# Fitting a minibinder to a phasin domain

How does a small helical protein grip a surface that is partly oily and partly charged? The target, a bacterial phasin domain-containing protein, mixes aromatic rings and prolines with arginines and acids. Covering nonpolar groups generally pays, but a charge stripped of water needs a partner.

Target sequence: MNIEQHMAAATRIERSLQKCTVQDWEMKIEGAMLAGTHWLNATLHRMGVTQPAADVFHSYLLTVNEYRRLCVAADETVRALSEIEDLRPPFVRGNWQGAQAAADRALALLSAIRVKVTQAG

Starting binder: GLSKEAIEEIQAEALKILPALRELRAEDLSIEEMKETLRSIIKRMAAIGVFKDPEDAEKLREIADRIETEKEVDKLIYTLRQYVVDFKENFPNR

Modelled complex:
């Protein structure tokens, strides 16, 4: 997926997230992860770190060397996305306390990713 | 049976495992430093009761001790993450 397709998809998902309520913590976390993944891929393609044929998914599936290499290129974005991804096991698949605060954190991290990626362009 | 307070304490400790695994991956550590960190994480997971079968903690420590390659580190990190995922399945709604 090329840069423009990624940015358009992230923007559409963020627009949908604006309609979520306090009860939609699962959707907020899932949507933040999905939109954040699109923002990450847009910036990696723009920097020439990855090609449109080689999108990154689920940072926790990357090897340590791959993860560190992406952190060198886009440190703040990769770390923020990784944090969003780690909210899913306890608060989307589980029912741990603090799911609403976790969703608020996920949206704050997504906003930081968007600002970082769009400032570069 | 566990009290609400005990469950909250266990969950708070379990929540610290995922950031520890993230930081392990992000830091510029040698394989030996990553093994030491993984042994410490396994010990923490055992102490809070993440492992249903106590033999799992011993097997995972043996795997950590025998790590020689980065690929083996990657596999153990993913395995430990899955134990945290399964651990949440042991705390039904309150």

All structures and binding effects here are predictions from modelled interfaces, not measurements. Each design alters the template, the best binder so far, and only improvements carry forward. Residues belong to the binder unless marked as the target's.

## Helix 1 and its loop

Problem: Is the L29I design expected to keep, gain or lose binding?

Solution: It is likely to lose binding. Loop residue L29 only grazes target R68, yet the isoleucine design has no reliable pose. So light a contact hardly explains the loss.

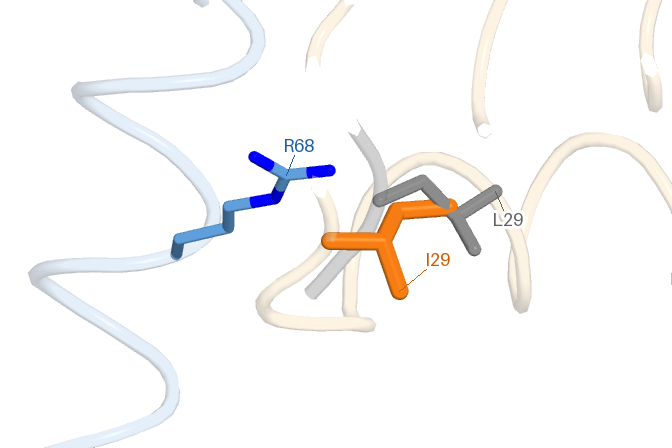
L29I beside target R68, with the old side chain gray, the new orange and target residues blue. Only one of the repeated predictions is pictured each time, with dashes for its possible hydrogen bonds; a bond that most other predictions lack is treated as absent in the text.

Problem: Are Q11V and L24D together likely to strengthen binding?

Solution: No, they probably weaken it greatly. In helix 1, Q11 rests on target W96 and L24 makes a backbone hydrogen bond to target R68. The new design cannot be placed confidently, and either change could be responsible.

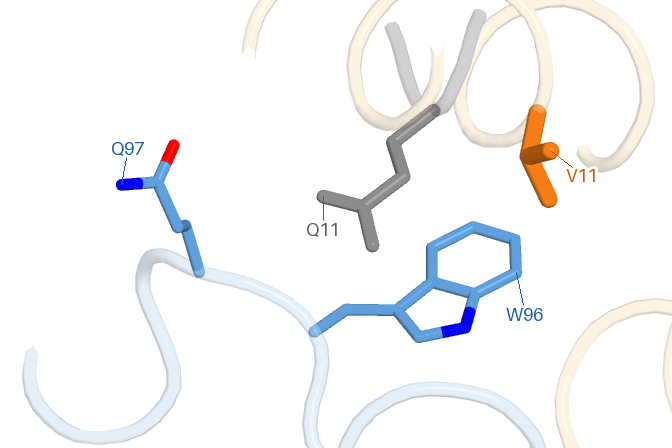
Q11V, overlaid on the template's pose, near target W96 and Q97.

Problem: Tell me whether A26Q affects binding.

Solution: It seems to: predicted binding weakens. A26 in helix 1 sits against target Y67, and glutamine leaves the pose uncertain. Perhaps this spot suits a small side chain.

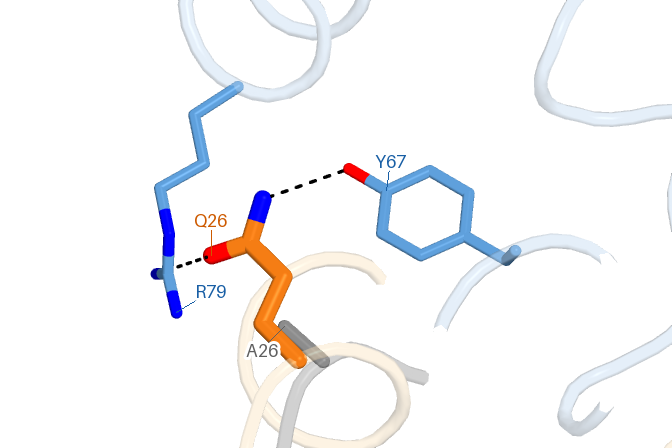
A26Q near target Y67 and R79.

Problem: True or false: with R25Q, the binder no longer binds as well as the template.

Solution: False; it is predicted to bind about as well. R25 in helix 1 hydrogen-bonds with target S59, L62 and R68 and leans on target Y60 and Y67. Glutamine keeps only the last contact, but R22 reaches target S59, Y60 and E85, possibly compensating.

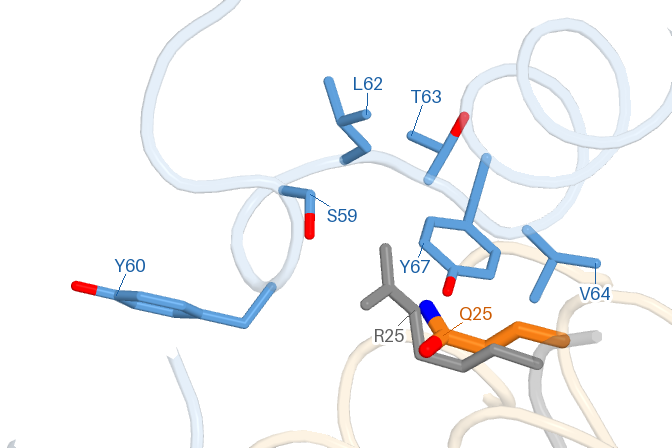
R25Q among target S59, Y60, L62 and Y67.

## Across the helices

Problem: Should V85W keep, gain or lose binding?

Solution: It is expected to keep it. Both side chains meet target P89 from helix 4, so the extra bulk appears tolerated but unrewarded.

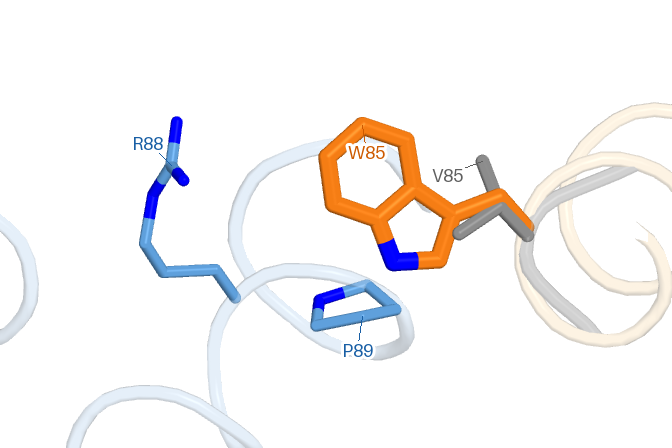
V85W beside target R88 and P89.

Problem: Is Q11V alone likely to strengthen binding?

Solution: No, predicted binding falls sharply. Replacing the glutamine on target W96 is enough to leave no dependable pose. Valine is shorter and branches near the backbone, which may suit neither the contact nor the helix.

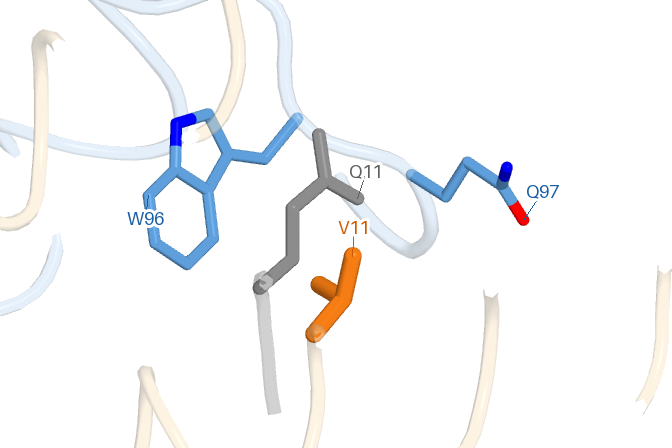
Q11V beside target W96 and Q97.

Problem: Does R61L affect binding?

Solution: Apparently so: computed binding weakens and the pose becomes doubtful. R61 in helix 3 has no lasting target contact, so the interface offers no explanation.

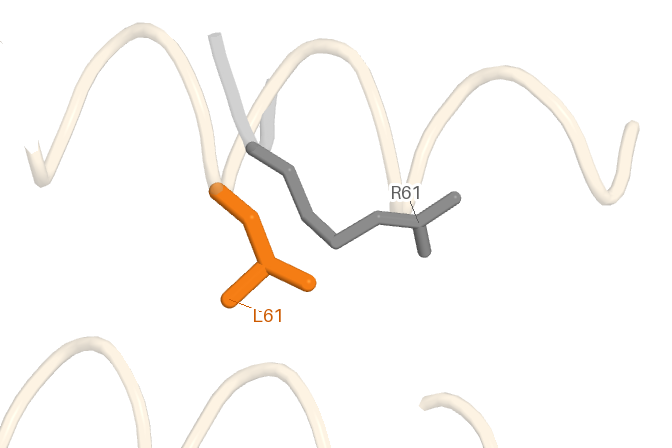
R61L, with no target residue close enough to draw.

Problem: True or false: with R25M, binding falls below the template's.

Solution: False; it is predicted to improve, and R25M enters the template. Methionine gives up hydrogen bonds to target S59 and L62, keeps target Y67 and R68, and adds target V64. R22 shifts toward target S59 and Y60, much as with glutamine, so the nonpolar contact with target V64 may be what distinguishes methionine.

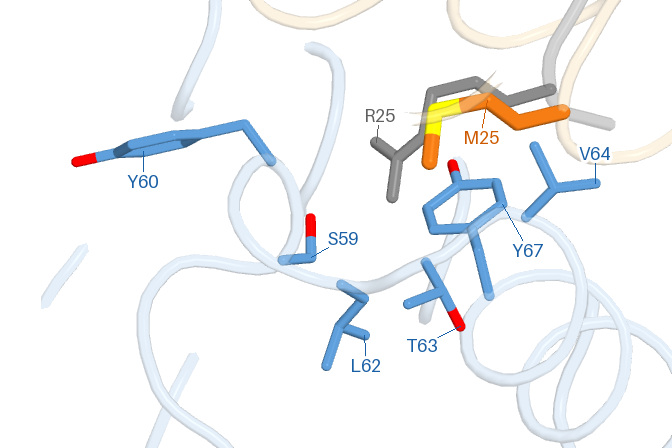
R25M among target S59, Y60, V64 and Y67.

Problem: What should we expect from D74W: binding kept, gained or lost?

Solution: A large loss is predicted. D74 in helix 4 touches target T63 and hydrogen-bonds to the backbone of target V64. Tryptophan yields no trustworthy pose, plausibly because it is bulky and cannot accept that bond.

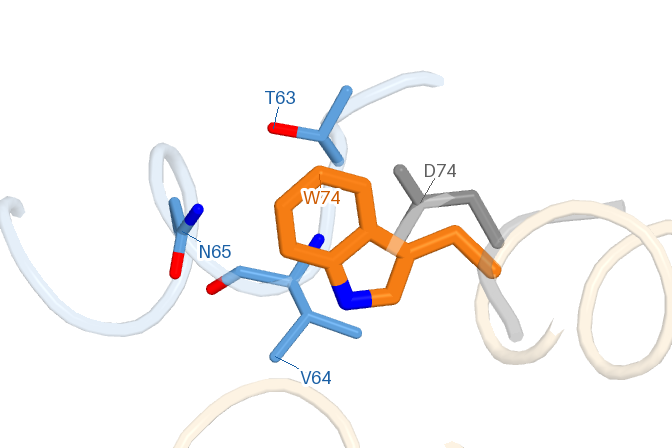
D74W, overlaid on the template's pose, near target T63, V64 and N65.

## Around the target's charged residues

Problem: Are R81L and R94T likely to strengthen binding?

Solution: No, modelled binding is far weaker, with no settled pose. R81 in helix 4 lies against target Y60 and forms a salt bridge with target D86, while terminal R94 has no steady partner. Losing the bridge is a plausible cause, but neither change is isolated.

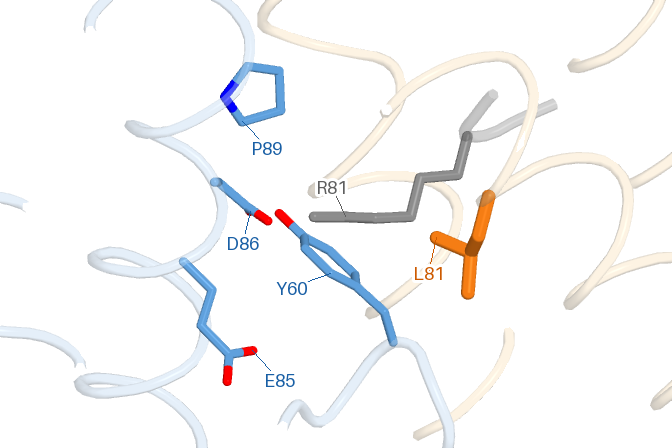
R81L near target Y60, E85, D86 and P89.

Problem: Tell me whether L18F affects binding.

Solution: It seems to: predicted binding improves, and L18F joins the template. Both residues contact target D86 from helix 1. The ring may fill the space better, though no new contact explains the gain.

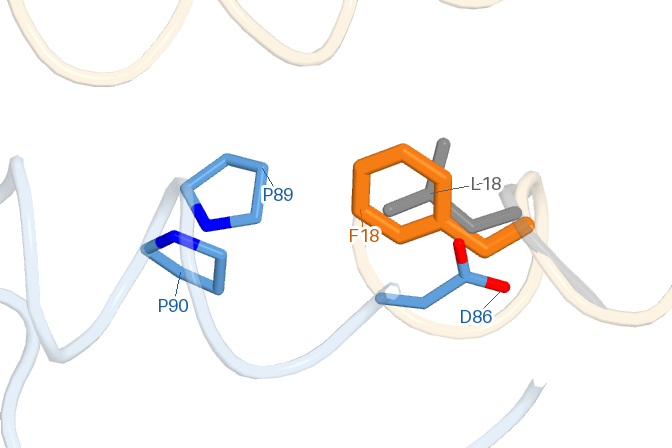
L18F near target D86, P89 and P90.

Problem: True or false: with L24D alone, the binder no longer matches the template.

Solution: True; it is predicted to bind far less well. L24 now only brushes target R68, yet aspartate leaves the pose unresolved. A charge here may disturb the binder's own packing.

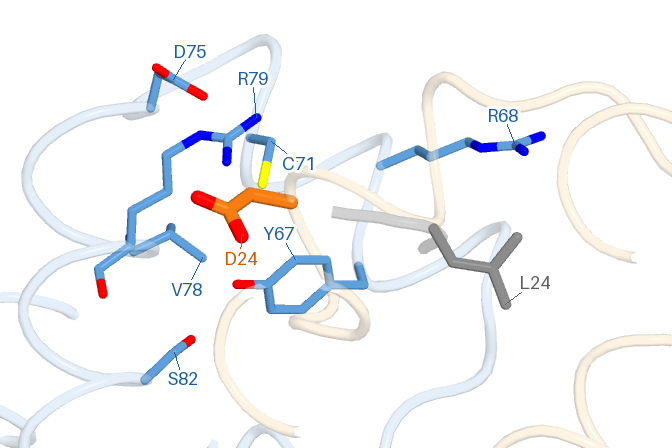
L24D, overlaid on the template's pose, near target Y67, R68 and D75.

Problem: Are E27K and E70L together expected to keep, gain or lose binding?

Solution: A gain is predicted, and both enter the template. Loop position 27 keeps its backbone hydrogen bond to target R68, while position 70 in helix 4 trades a hydrogen bond with target N65 for a glancing touch. D28 gains a salt bridge to target R68. Neither change can be credited alone.

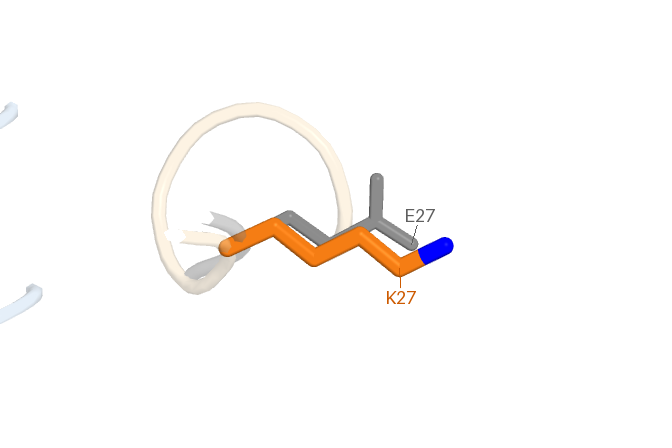
E27K, with no target residue close enough to draw.

Problem: Is A26K likely to strengthen binding?

Solution: No, it probably weakens it. Lysine leaves alanine's partner, target Y67, for target C71 and a salt bridge with target D75. It also approaches positive target R79, and D28 loses its bridge. Repulsion may contribute, but glutamine's similar result points to size.

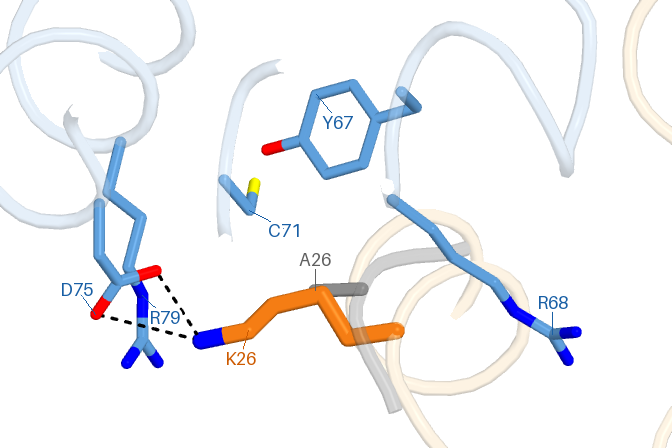
A26K among target Y67, C71, D75 and R79.

Problem: Does D28E affect binding?

Solution: It doesn't appear to in the model. This loop residue's salt bridge with target R68 fades to a faint contact, suggesting that the bridge contributes little.

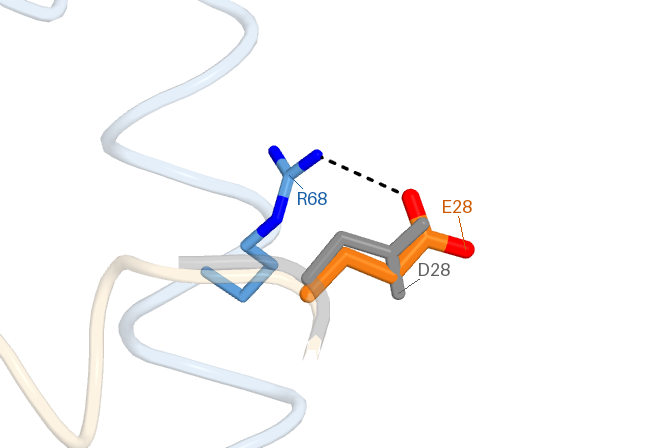
D28E beside target R68.

## Along the target's aromatic rings and prolines

Problem: True or false: with Q11I and Y78I, binding falls below the template's.

Solution: True; predicted binding is far weaker. I11 still meets target W96, but position 78 in helix 4 loses target L61, and R22 loses target S59 and Y60. Isoleucine may lack tyrosine's reach, although either change could be responsible.

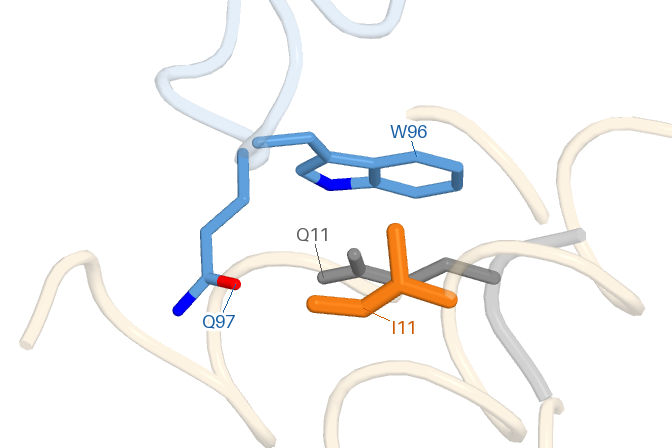
Q11I beside target W96 and Q97.

Problem: Should K27W with V85Y keep, gain or lose binding?

Solution: A large loss is expected. W27 retains the backbone bond to target R68, and Y85 reaches target R93 as well as target P89. However, R22 leaves target Y67 and D28 loses its bridge. These shifts scarcely explain so large a drop, and the changes cannot be separated.

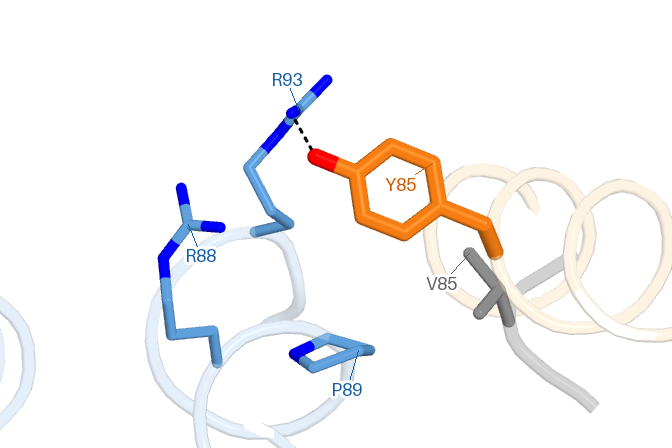
V85Y near target R88, P89 and R93.

Problem: Is M25R likely to strengthen binding?

Solution: No, it is probably neutral, so M25 stays. Arginine drops target V64 and reclaims target S59, Y60 and L62, while R22 moves away. Methionine's earlier advantage may depend on the surrounding sequence.

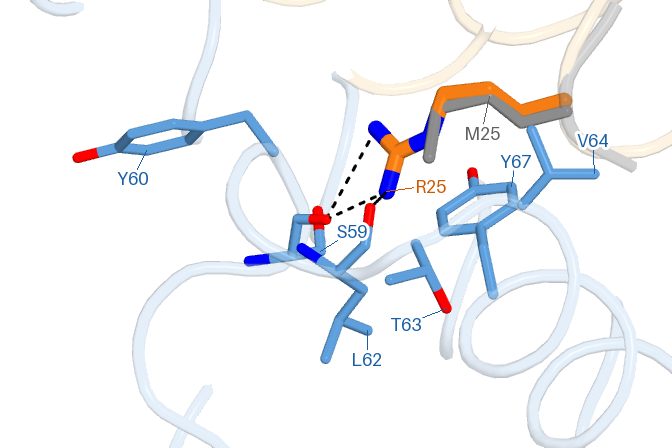
M25R among target S59, Y60, L62 and V64.

Problem: Tell me whether K88M affects binding.

Solution: It seems to: predicted binding improves, and K88M joins the template. In helix 4, lysine touches target P89, R93, G94 and W96. Methionine settles on target P89, P90 and W96, adding a backbone hydrogen bond to that tryptophan. F91 gains one to it too, and E89 forms a salt bridge with target R93. An uncharged, flexible chain plausibly suits these rings better.

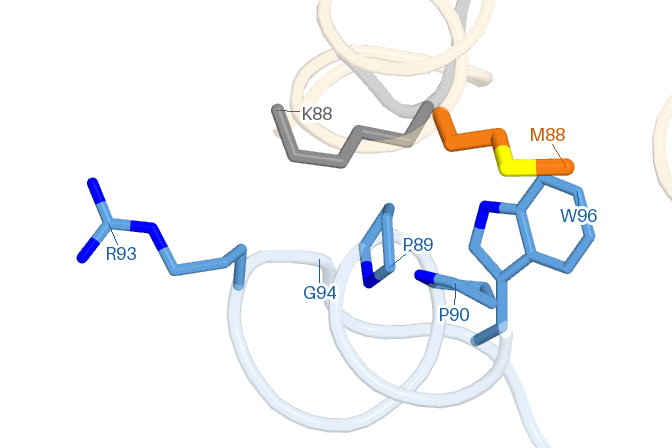
K88M among target P89, P90, R93 and W96.

## The whole interface

The best design carries L18F, R25M, E27K, E70L and K88M. It is predicted to bind far better than the starting binder, with a confidently modelled interface.

Final binder: GLSKEAIEEIQAEALKIFPALRELMAKDLSIEEMKETLRSIIKRMAAIGVFKDPEDAEKLREIADRIETLKEVDKLIYTLRQYVVDFMENFPNR

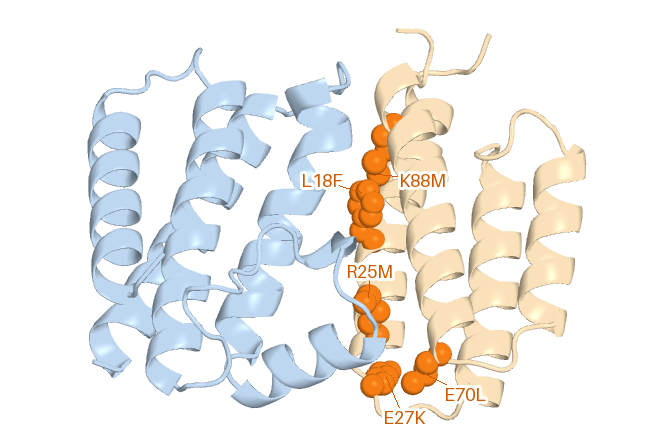
The final complex, with the target pale blue, the binder pale orange and changed side chains as orange spheres.

The predictions favor an interface carried by helices 1 and 4. Around target W96 and the nearby prolines, they favor glutamine at 11 and flexible, nonpolar methionine at 88. At target D86, they favor an aromatic ring at 18, alongside salt bridges from R22 and R81. Near target Y67, position 26 does best small, while 25 accepts several long side chains, with methionine ahead in one setting. Along target L61 to N65, the favored design keeps a small hydrogen-bond acceptor at 74 and tyrosine at 78, though the evidence for Y78, like that for R81, K27 and L70, comes from paired changes.

The predictions argue against valine at 11, aspartate at 24, longer chains at 26 and tryptophan at 74. They also favor keeping L29 and R61, a reminder that a residue with little or no target contact is not necessarily free to change.